# Designing a minibinder against a CMP/dCMP-type deaminase domain

The target was a CMP/dCMP-type deaminase domain-containing protein from a Pseudomonadota bacterium.

Target sequence: MMNRDTKYLNQAFELAKSVEPVRGARVAAILVHKKYVVGYGYGHMKSHPFQSKYKKNPEAVFFHAETHAIKNALRSIDVEDLRNCTLYVARARMGDGKSKYRRWRTGLAKPCPGCAKCIEDFDVNRVVYTENE

Starting binder sequence: RIKYIIKLIITIIKIKETIKRYYIVKRRLKRAKSTREKIKASVEPYRAKNRLKKLIKLARELLRILRKQ

Predicted complex (target, then binder):
């Protein structure tokens, strides 16, 4: 039987493959409460006050997968329930080999310091993310 | 007293609408073909269920208030 973390991390990875890259990266996140996906997010070029609270730079910022997923989940769950949720973050990249057999690979998706602060502020139970393949 | 009866009726109507919504979004999830569509659709039945739970709790509270009068 497939591990639940592996199952949901794979779903985040599939979502990441489906989105347009932002600054060369395809990152997606899903938030899971018990056995239900309650939120999703992905990196995209959209300025939003929620993301601005967690940016490192004063420049125009894009919406990060992690912050987008938390904001999205709050449409479905009460904020108090985030302490019972796991956030799955995945980065997808196309391999850079010179062979014609290029394939999708995982990339490091550890939340940046700004997104990590957001995760901590909302008391999200734990985070699972892809590593470089 | 009448205010609570009206609120109860409105709540029951919302319960019926939310039950209909739940089955609509479950069908959409079943019909979703791409992984992206499936993930995006998967949150909607959960949202409808949570709304339904809250509405039922409200209806039970209103009934309790009305029975004490």
């Amino acid at each position: 039987m497939m591990n639940r973390d592996t199952k949901y991390l794979n779903q985040a990875f599939e979502l990441a493959k489906s989105v347009e890259p932002v600054r060369g990266a395809r990152v997606a996140a899903i938030l899971v409460h018990k056995k239900y996906v309650v939120g999703y997010g992905y990196g995209h070029m959209k300025s939003h006050p929620f993301q601005s609270k967690y940016k490192k730079n004063p420049e125009a910022v894009f919406f990060h997968a992690e912050t987008h997923a938390i904001k999205n989940a709050l449409r479905s769950i009460d904020v108090e329930d985030l302490r019972n949720c796991t956030l799955y973050v995945a980065r997808a990249r196309m391999g850079d080999g010179k062979s014609k057999y290029r394939r999708w690979r995982t990339g490091l998706a550890k939340p940046c310091p700004g997104c990590a602060k957001c995760i901590e502020d909302f008391d999200v139970n734990r985070v699972v993310y892809t590593e470089n393949e | 007293r009448i205010k609570y009866i009206i609120k109860l009726i409105i709540t029951i109507i919302k319960i019926k609408e939310t039950i209909k919504r739940y089955y609509i979004v479950k069908r959409r999830l079943k019909r979703a073909k791409s992984t992206r569509e499936k993930i995006k659709a998967s949150v909607e039945p959960y949202r409808a269920k949570n709304r339904l739970k809250k509405l039922i709790k409200l209806a039970r509270e209103l009934l309790r208030i009305l029975r004490k009068q």

Nothing was measured in the laboratory: every structure and every outcome came from computational prediction.

## The binder's second helix and target residues 75 to 78

The first candidate carried Tyr46Met and Asn50His, both in the binder's second helix, and was a far better predicted binder than the starting design. Met46 kept the tyrosine's packing against the target's Tyr36 and Val38 but gave up its contacts with His33 and Ile77. Asn50 had hydrogen-bonded to the target's Ser76 backbone, whereas the larger histidine lay against Arg75, Ser76, Ile77 and Asp78, where a helix runs into a loop. The salt bridge to target Asp78 also passed from binder Lys54 to Lys53. Broader coverage of the loop may have helped, although neither replacement was tested alone. This candidate became the parent sequence.

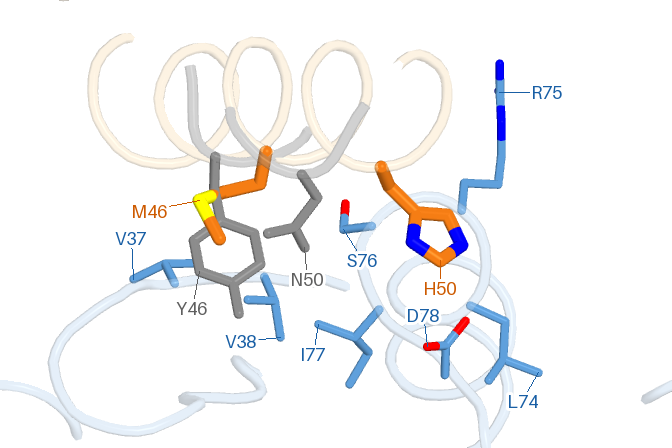
Tyr46Met and Asn50His near target Val38 and Arg75 to Asp78, with old side chains in gray, new ones in orange and target residues in blue. Here and below, any dashes link polar atoms that lie close in one sampled model; the text counts only contacts that most of the models share.

Combining Glu17Lys in the first helix with His50Asn and Lys57Arg in the second gave a poorer predicted binder. Positions 17 and 57 had no lasting contact with the target before or after. Asn50 packed only against target Ser76, and binder Met46 lost target Tyr36, although the binder's Val43 backbone gained a hydrogen bond to Ser76. The reduced coverage at position 50 was a plausible cause, and the parent sequence was kept.

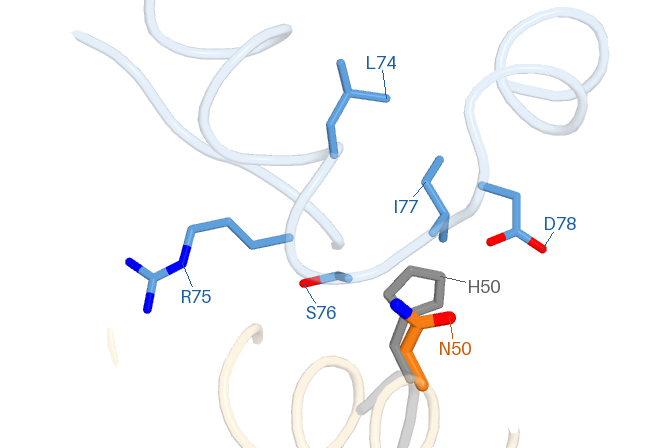
His50Asn beside target residues Leu74 to Asp78.

Lys53Arg left predicted binding about the same and was not adopted. The lysine had formed a salt bridge with target Asp78, while the arginine only grazed Ser76. That ion pair therefore seemed dispensable, as solvent-exposed pairs often are.

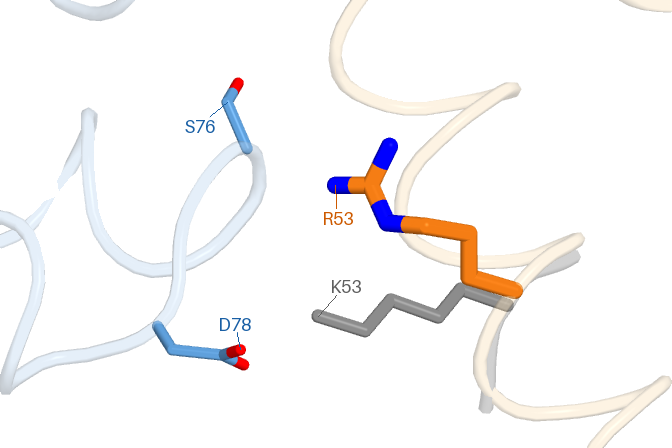
Lys53Arg with target Ser76 and Asp78.

With Arg47Glu, the candidate was neither a better nor a poorer predicted binder. Binder Arg47 had packed against the target's Arg75 and Ser76, placing two positive charges close together. Glutamate turned that pairing into a salt bridge with Arg75, but the contact with Ser76 disappeared, as did the one between binder Met46 and target Val38. The gain and losses may have cancelled, and arginine stayed.

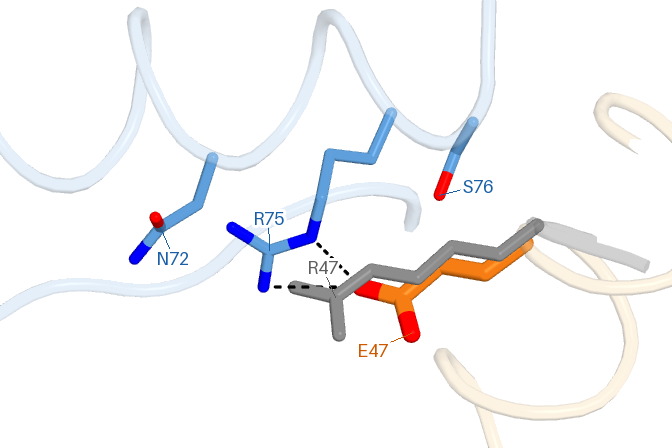
Arg47Glu near target Asn72, Arg75 and Ser76.

Arg47Pro, at the same position, made a poorer predicted binder and was dropped. Proline still touched target Arg75, but the neighboring contacts shifted. Binder His50 exchanged its packing against target Arg75 and Asp78 for hydrogen bonds to Asp78 and the Ser76 backbone, binder Lys54 regained its salt bridge, and binder Met46 lost target Val38. Proline lacks the backbone amide hydrogen that a helix needs, so local distortion may have outweighed the new polar contacts.

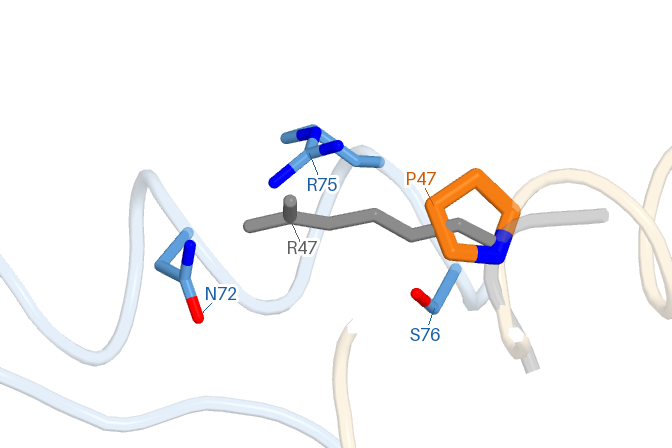
Arg47Pro near target Asn72, Arg75 and Ser76.

## Along the second helix, from position 35 to position 50

Arg36Lys, near the start of the second helix, yielded a comparable predicted binder and was set aside. The arginine had packed against Leu15 and Ser18 on a target helix and hydrogen-bonded to both the backbone and side chain of Ser18. Lysine kept only the packing against Ser18, which suggested that those hydrogen bonds contributed little.

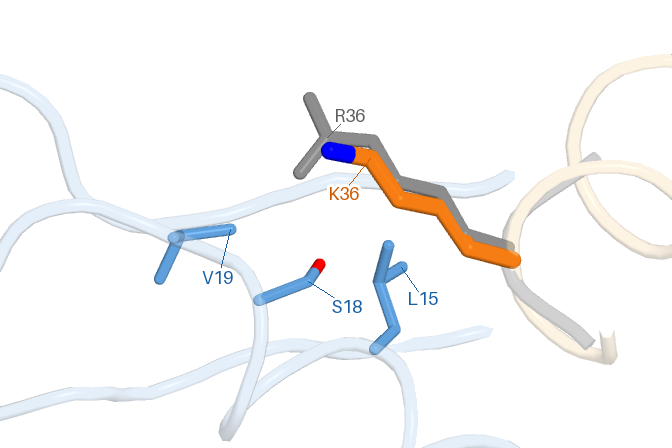
Arg36Lys with target Leu15, Ser18 and Val19.

The candidate bearing Lys40Asp and His50Phe was a far poorer predicted binder. It could not be placed reliably on the target, so its contacts were unknown. In the parent sequence, Lys40 lay against target Tyr40 and His50 against Arg75 to Asp78. Aspartate lacks lysine's long hydrocarbon stem for resting on an aromatic ring, and phenylalanine lacks histidine's polar nitrogens. Either difference could have mattered, and both replacements were discarded.

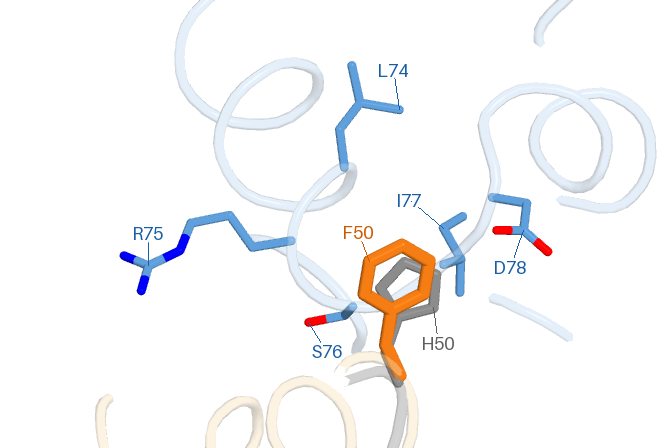
His50Phe, with the variant laid onto the parent's pose, beside target Leu74 to Asp78.

Ser42Thr together with Arg47Lys produced a poorer predicted binder, leaving the parent sequence in place. Threonine, like serine, only brushed target Val37. Lysine retained the like-charge pairing with target Arg75 and no longer reached Ser76. These small contact changes did not clearly explain the decline.

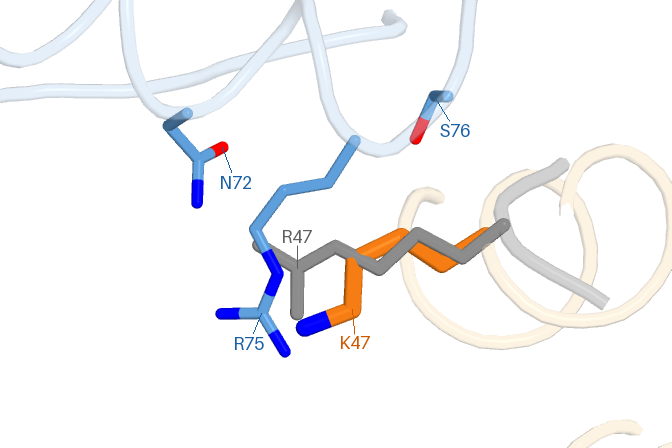
Arg47Lys near target Asn72, Arg75 and Ser76.

Thr35Lys and Ile39Glu gave a far poorer predicted binder and were rejected. No dependable model of the complex emerged. Binder Thr35 had rested against target Glu14, and Ile39 had sat among Gln11, Leu15, Ile30 and Tyr40, where the target's helix meets its strands. Burying a carboxylate in such a largely nonpolar site would be costly, although a contribution from Lys35 could not be excluded.

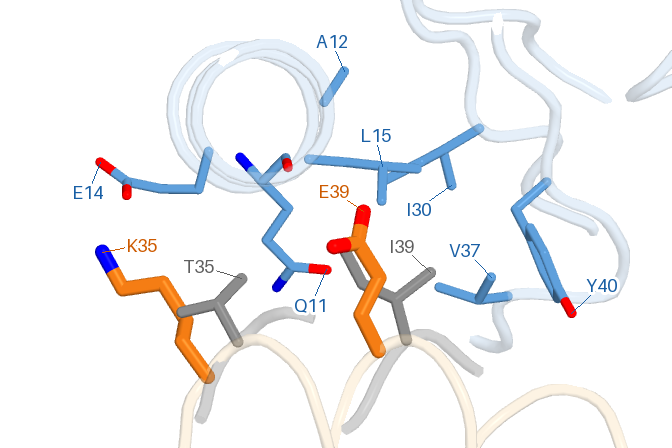
Thr35Lys and Ile39Glu, with the variant laid onto the parent's pose, near target Gln11, Glu14, Leu15, Ile30 and Tyr40.

The next candidate, Arg36Val, was a better predicted binder and became the parent sequence. Valine preserved the packing against target Leu15 and Ser18 while giving up arginine's hydrogen bonds. Lysine had also lost those bonds, but without benefit. A compact side chain probably suited the leucine surface better than a long, flexible, charged one.

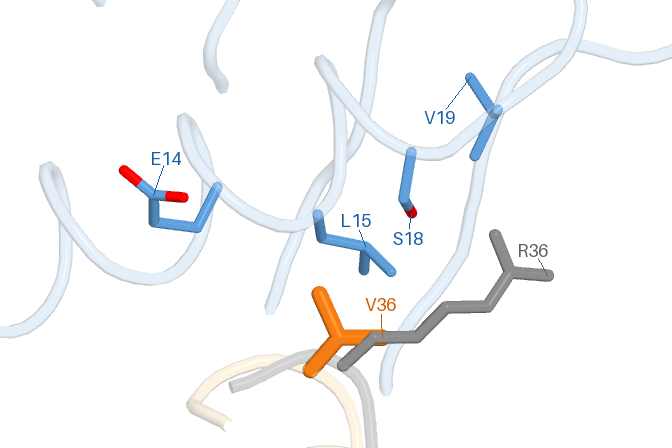
Arg36Val with target Glu14, Leu15, Ser18 and Val19.

Three replacements, Val43Ser, Arg47Phe and Lys53Asn, together made a far poorer predicted binder and were not kept. Binder Val43 had covered the target strand from Val37 to Tyr40, whereas serine packed against Val38 alone. Phe47 still touched target Arg75, and Asn53 lost the salt bridge to Asp78. New hydrogen bonds, from the binder backbone at 43 and 47 to target Ser76 and from His50 to Asp78, did not compensate. Because that salt bridge had seemed dispensable earlier, the uncovered strand was a likelier cause, though Phe47 may have shared the blame.

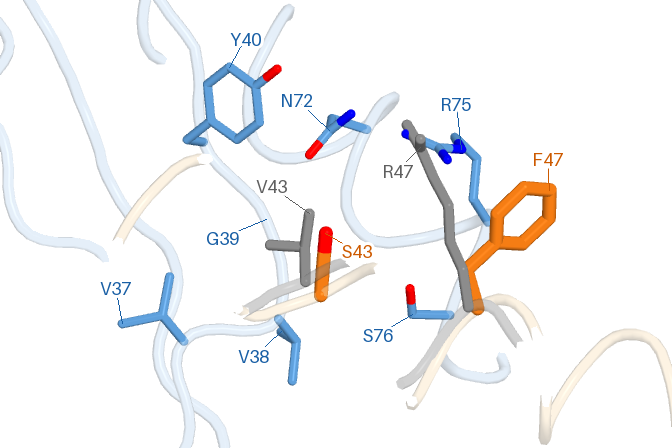
Val43Ser and Arg47Phe near target Val37 to Tyr40, Arg75 and Ser76.

## The target's strands and the binder positions around them

Pro45Phe, Lys53Arg and Lys57Arg, all in the second helix, gave a better predicted binder. Proline had made no lasting contact, but Phe45 packed against target Tyr36. Neither arginine engaged the target steadily, so the bridge from position 53 to Asp78 was lost. Elsewhere, binder Leu29 in the first helix reached target Tyr36, Ile39 packed against target Ile30, and Ser42 hydrogen-bonded to the target's Val37 backbone. Adding an aromatic contact while removing a mid-helix proline was a reasonable explanation, but Pro45Phe was never tested alone. All three replacements entered the parent sequence.

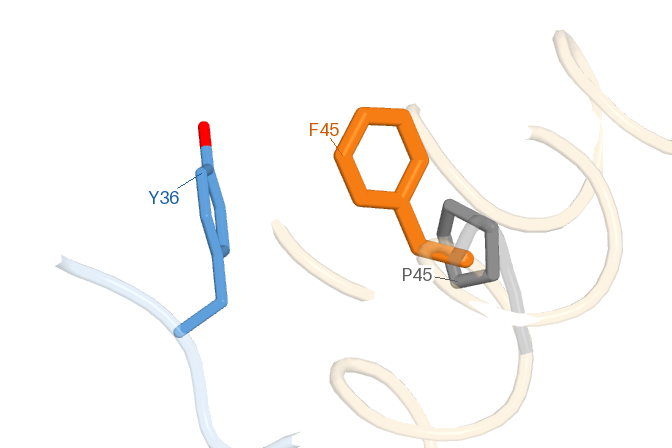
Pro45Phe beside target Tyr36.

Glu44Asn made no appreciable difference to predicted binding and was not retained. Although it lay next to binder Val43 and Phe45, neither side chain at 44 held a contact with the target, so removing the charge apparently cost little.

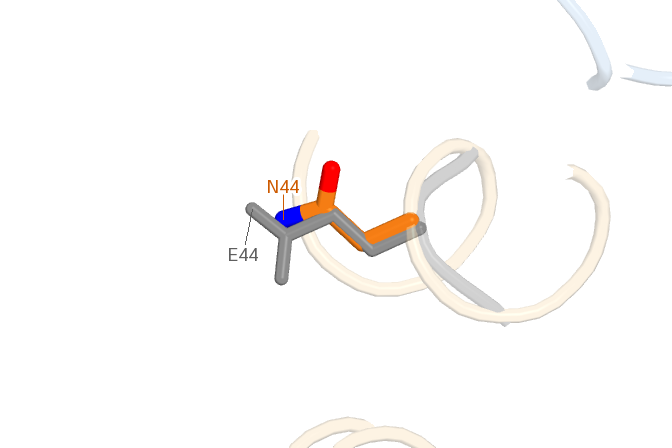
Glu44Asn, with no target residue close enough to be drawn.

A poorer predicted binder resulted from Met46Phe with Arg47Met, and the parent sequence stood. Phe46 touched the same target residues as methionine, Tyr36 and Val38. Met47 removed the like-charge pairing and packed against target Asn72, Arg75 and Ser76. However, binder Leu29 and Phe45 both lost target Tyr36, and Ser42 lost its packing against Val37. The rigid ring at 46 may have displaced its neighbors, a reading consistent with the earlier gain when tyrosine left this position, though neither candidate isolated it.

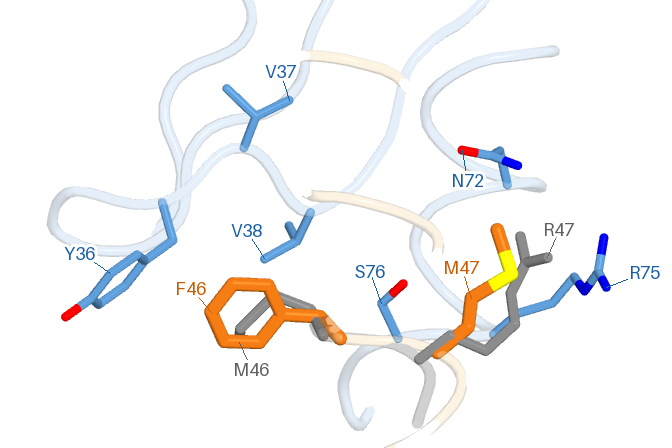
Met46Phe and Arg47Met near target Tyr36 to Val38, Asn72, Arg75 and Ser76.

Val36Asn with Val43Gln was about as good a predicted binder as the parent sequence, which was retained. Asn36 still packed against target Leu15 and added hydrogen bonds to its backbone and to Ser18. Gln43 gave up packing against target Val37 and Val38 but kept Gly39 and Tyr40. It also hydrogen-bonded to the Tyr40 backbone, while its own backbone bonded to that of Val37. Polar residues thus appeared acceptable here when they found partners, and glutamine could reach more of the strand than serine had.

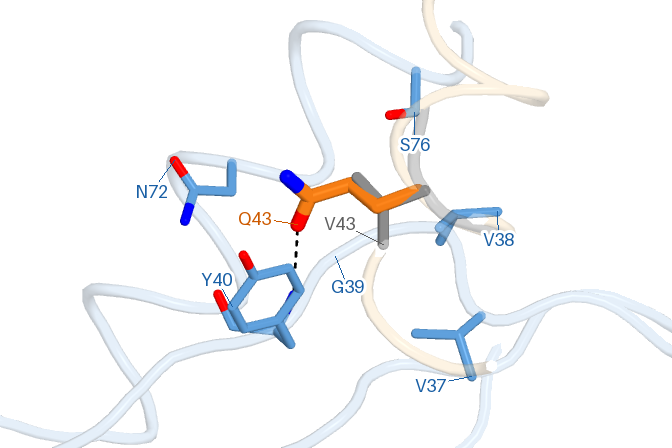
Val43Gln near target Val37 to Tyr40, Asn72 and Ser76.

## The first helix and the contacts around target Tyr40

Tyr23Lys, in the first helix, gave an equivalent predicted binder and was not carried forward. Neither residue had a stable contact with the target, which fitted the indifference to exchanging a ring for a charge.

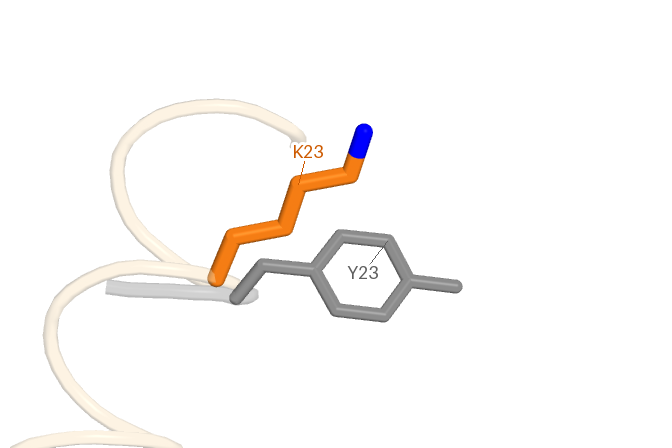
Tyr23Lys, with no target residue close enough to be drawn.

With Ile39Lys, Lys40Ile and Phe45Asp, the candidate was a far poorer predicted binder and was discarded. Its position on the target was too uncertain for contacts to be read. In the parent sequence, Ile39 had packed against target Gln11, Ile30 and Tyr40, Lys40 against Tyr40, and Phe45 against Tyr36. Two nonpolar contact residues had become charged, which probably disfavored their burial, but the three effects could not be separated.

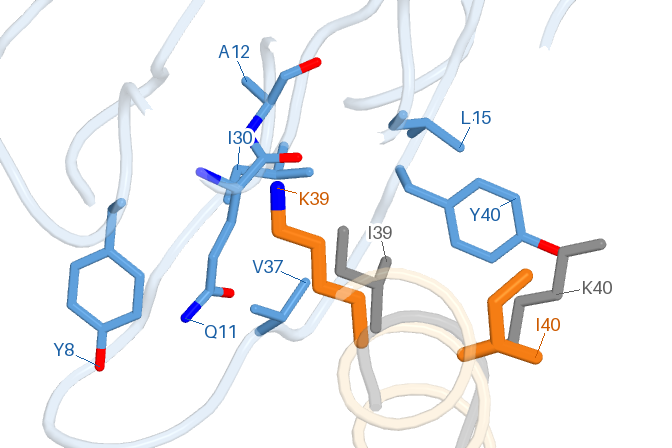
Ile39Lys and Lys40Ile, with the variant laid onto the parent's pose, near target Gln11, Leu15, Ile30 and Tyr40.

Ile12Leu, also in the first helix, left predicted binding essentially unchanged and was not adopted. It exchanged two similar hydrophobic side chains, neither in steady contact with the target.

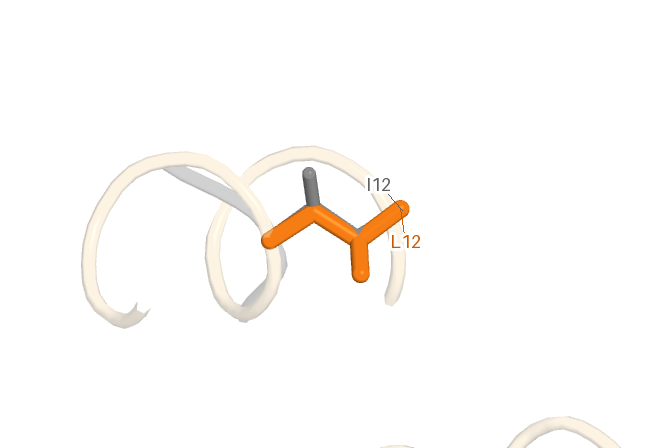
Ile12Leu, with no target residue close enough to be drawn.

## What the target asks of a binder

The best design carried Arg36Val, Pro45Phe, Tyr46Met, Asn50His, Lys53Arg and Lys57Arg. It was a far better predicted binder than the starting design, and its interface was modelled with confidence.

Final binder sequence: RIKYIIKLIITIIKIKETIKRYYIVKRRLKRAKSTVEKIKASVEFMRAKHRLRKLIRLARELLRILRKQ

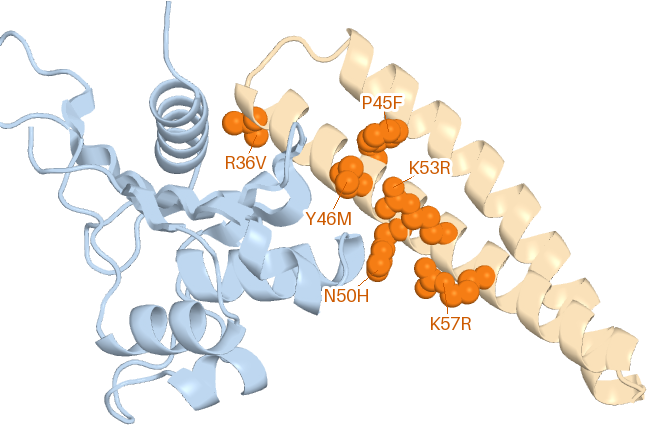
The whole final complex, with the target in pale blue, the binder in pale orange and side chains that differ from the start as orange spheres.

The predictions favored one binder helix laid across the target strand from Tyr36 to Tyr40, held mainly by packing. At one end, they favored a compact residue at binder position 36 against target Leu15, and isoleucine at 39 against Gln11, Ile30 and Tyr40, flanked by the binder's Thr35 and Lys40. In the middle, position 43 seemed to need enough side chain to cover the strand, either valine or a hydrogen-bonding glutamine. The binder's Leu29, Phe45 and flexible Met46 gathered around target Tyr36. At the other end, the best models had histidine at 50 spanning target Arg75 to Asp78, and position 47 accepted arginine or glutamate beside Arg75.

The predictions disfavored proline at binder position 47. They also disfavored candidates with a charge at 39 or 45, aspartate or isoleucine at 40, serine at 43, an aromatic ring at 46, or asparagine or phenylalanine at 50, although all of these were judged alongside other replacements. Salt bridges to target Arg75 or Asp78 brought no clear predicted advantage, and neither did single replacements away from the contact surface.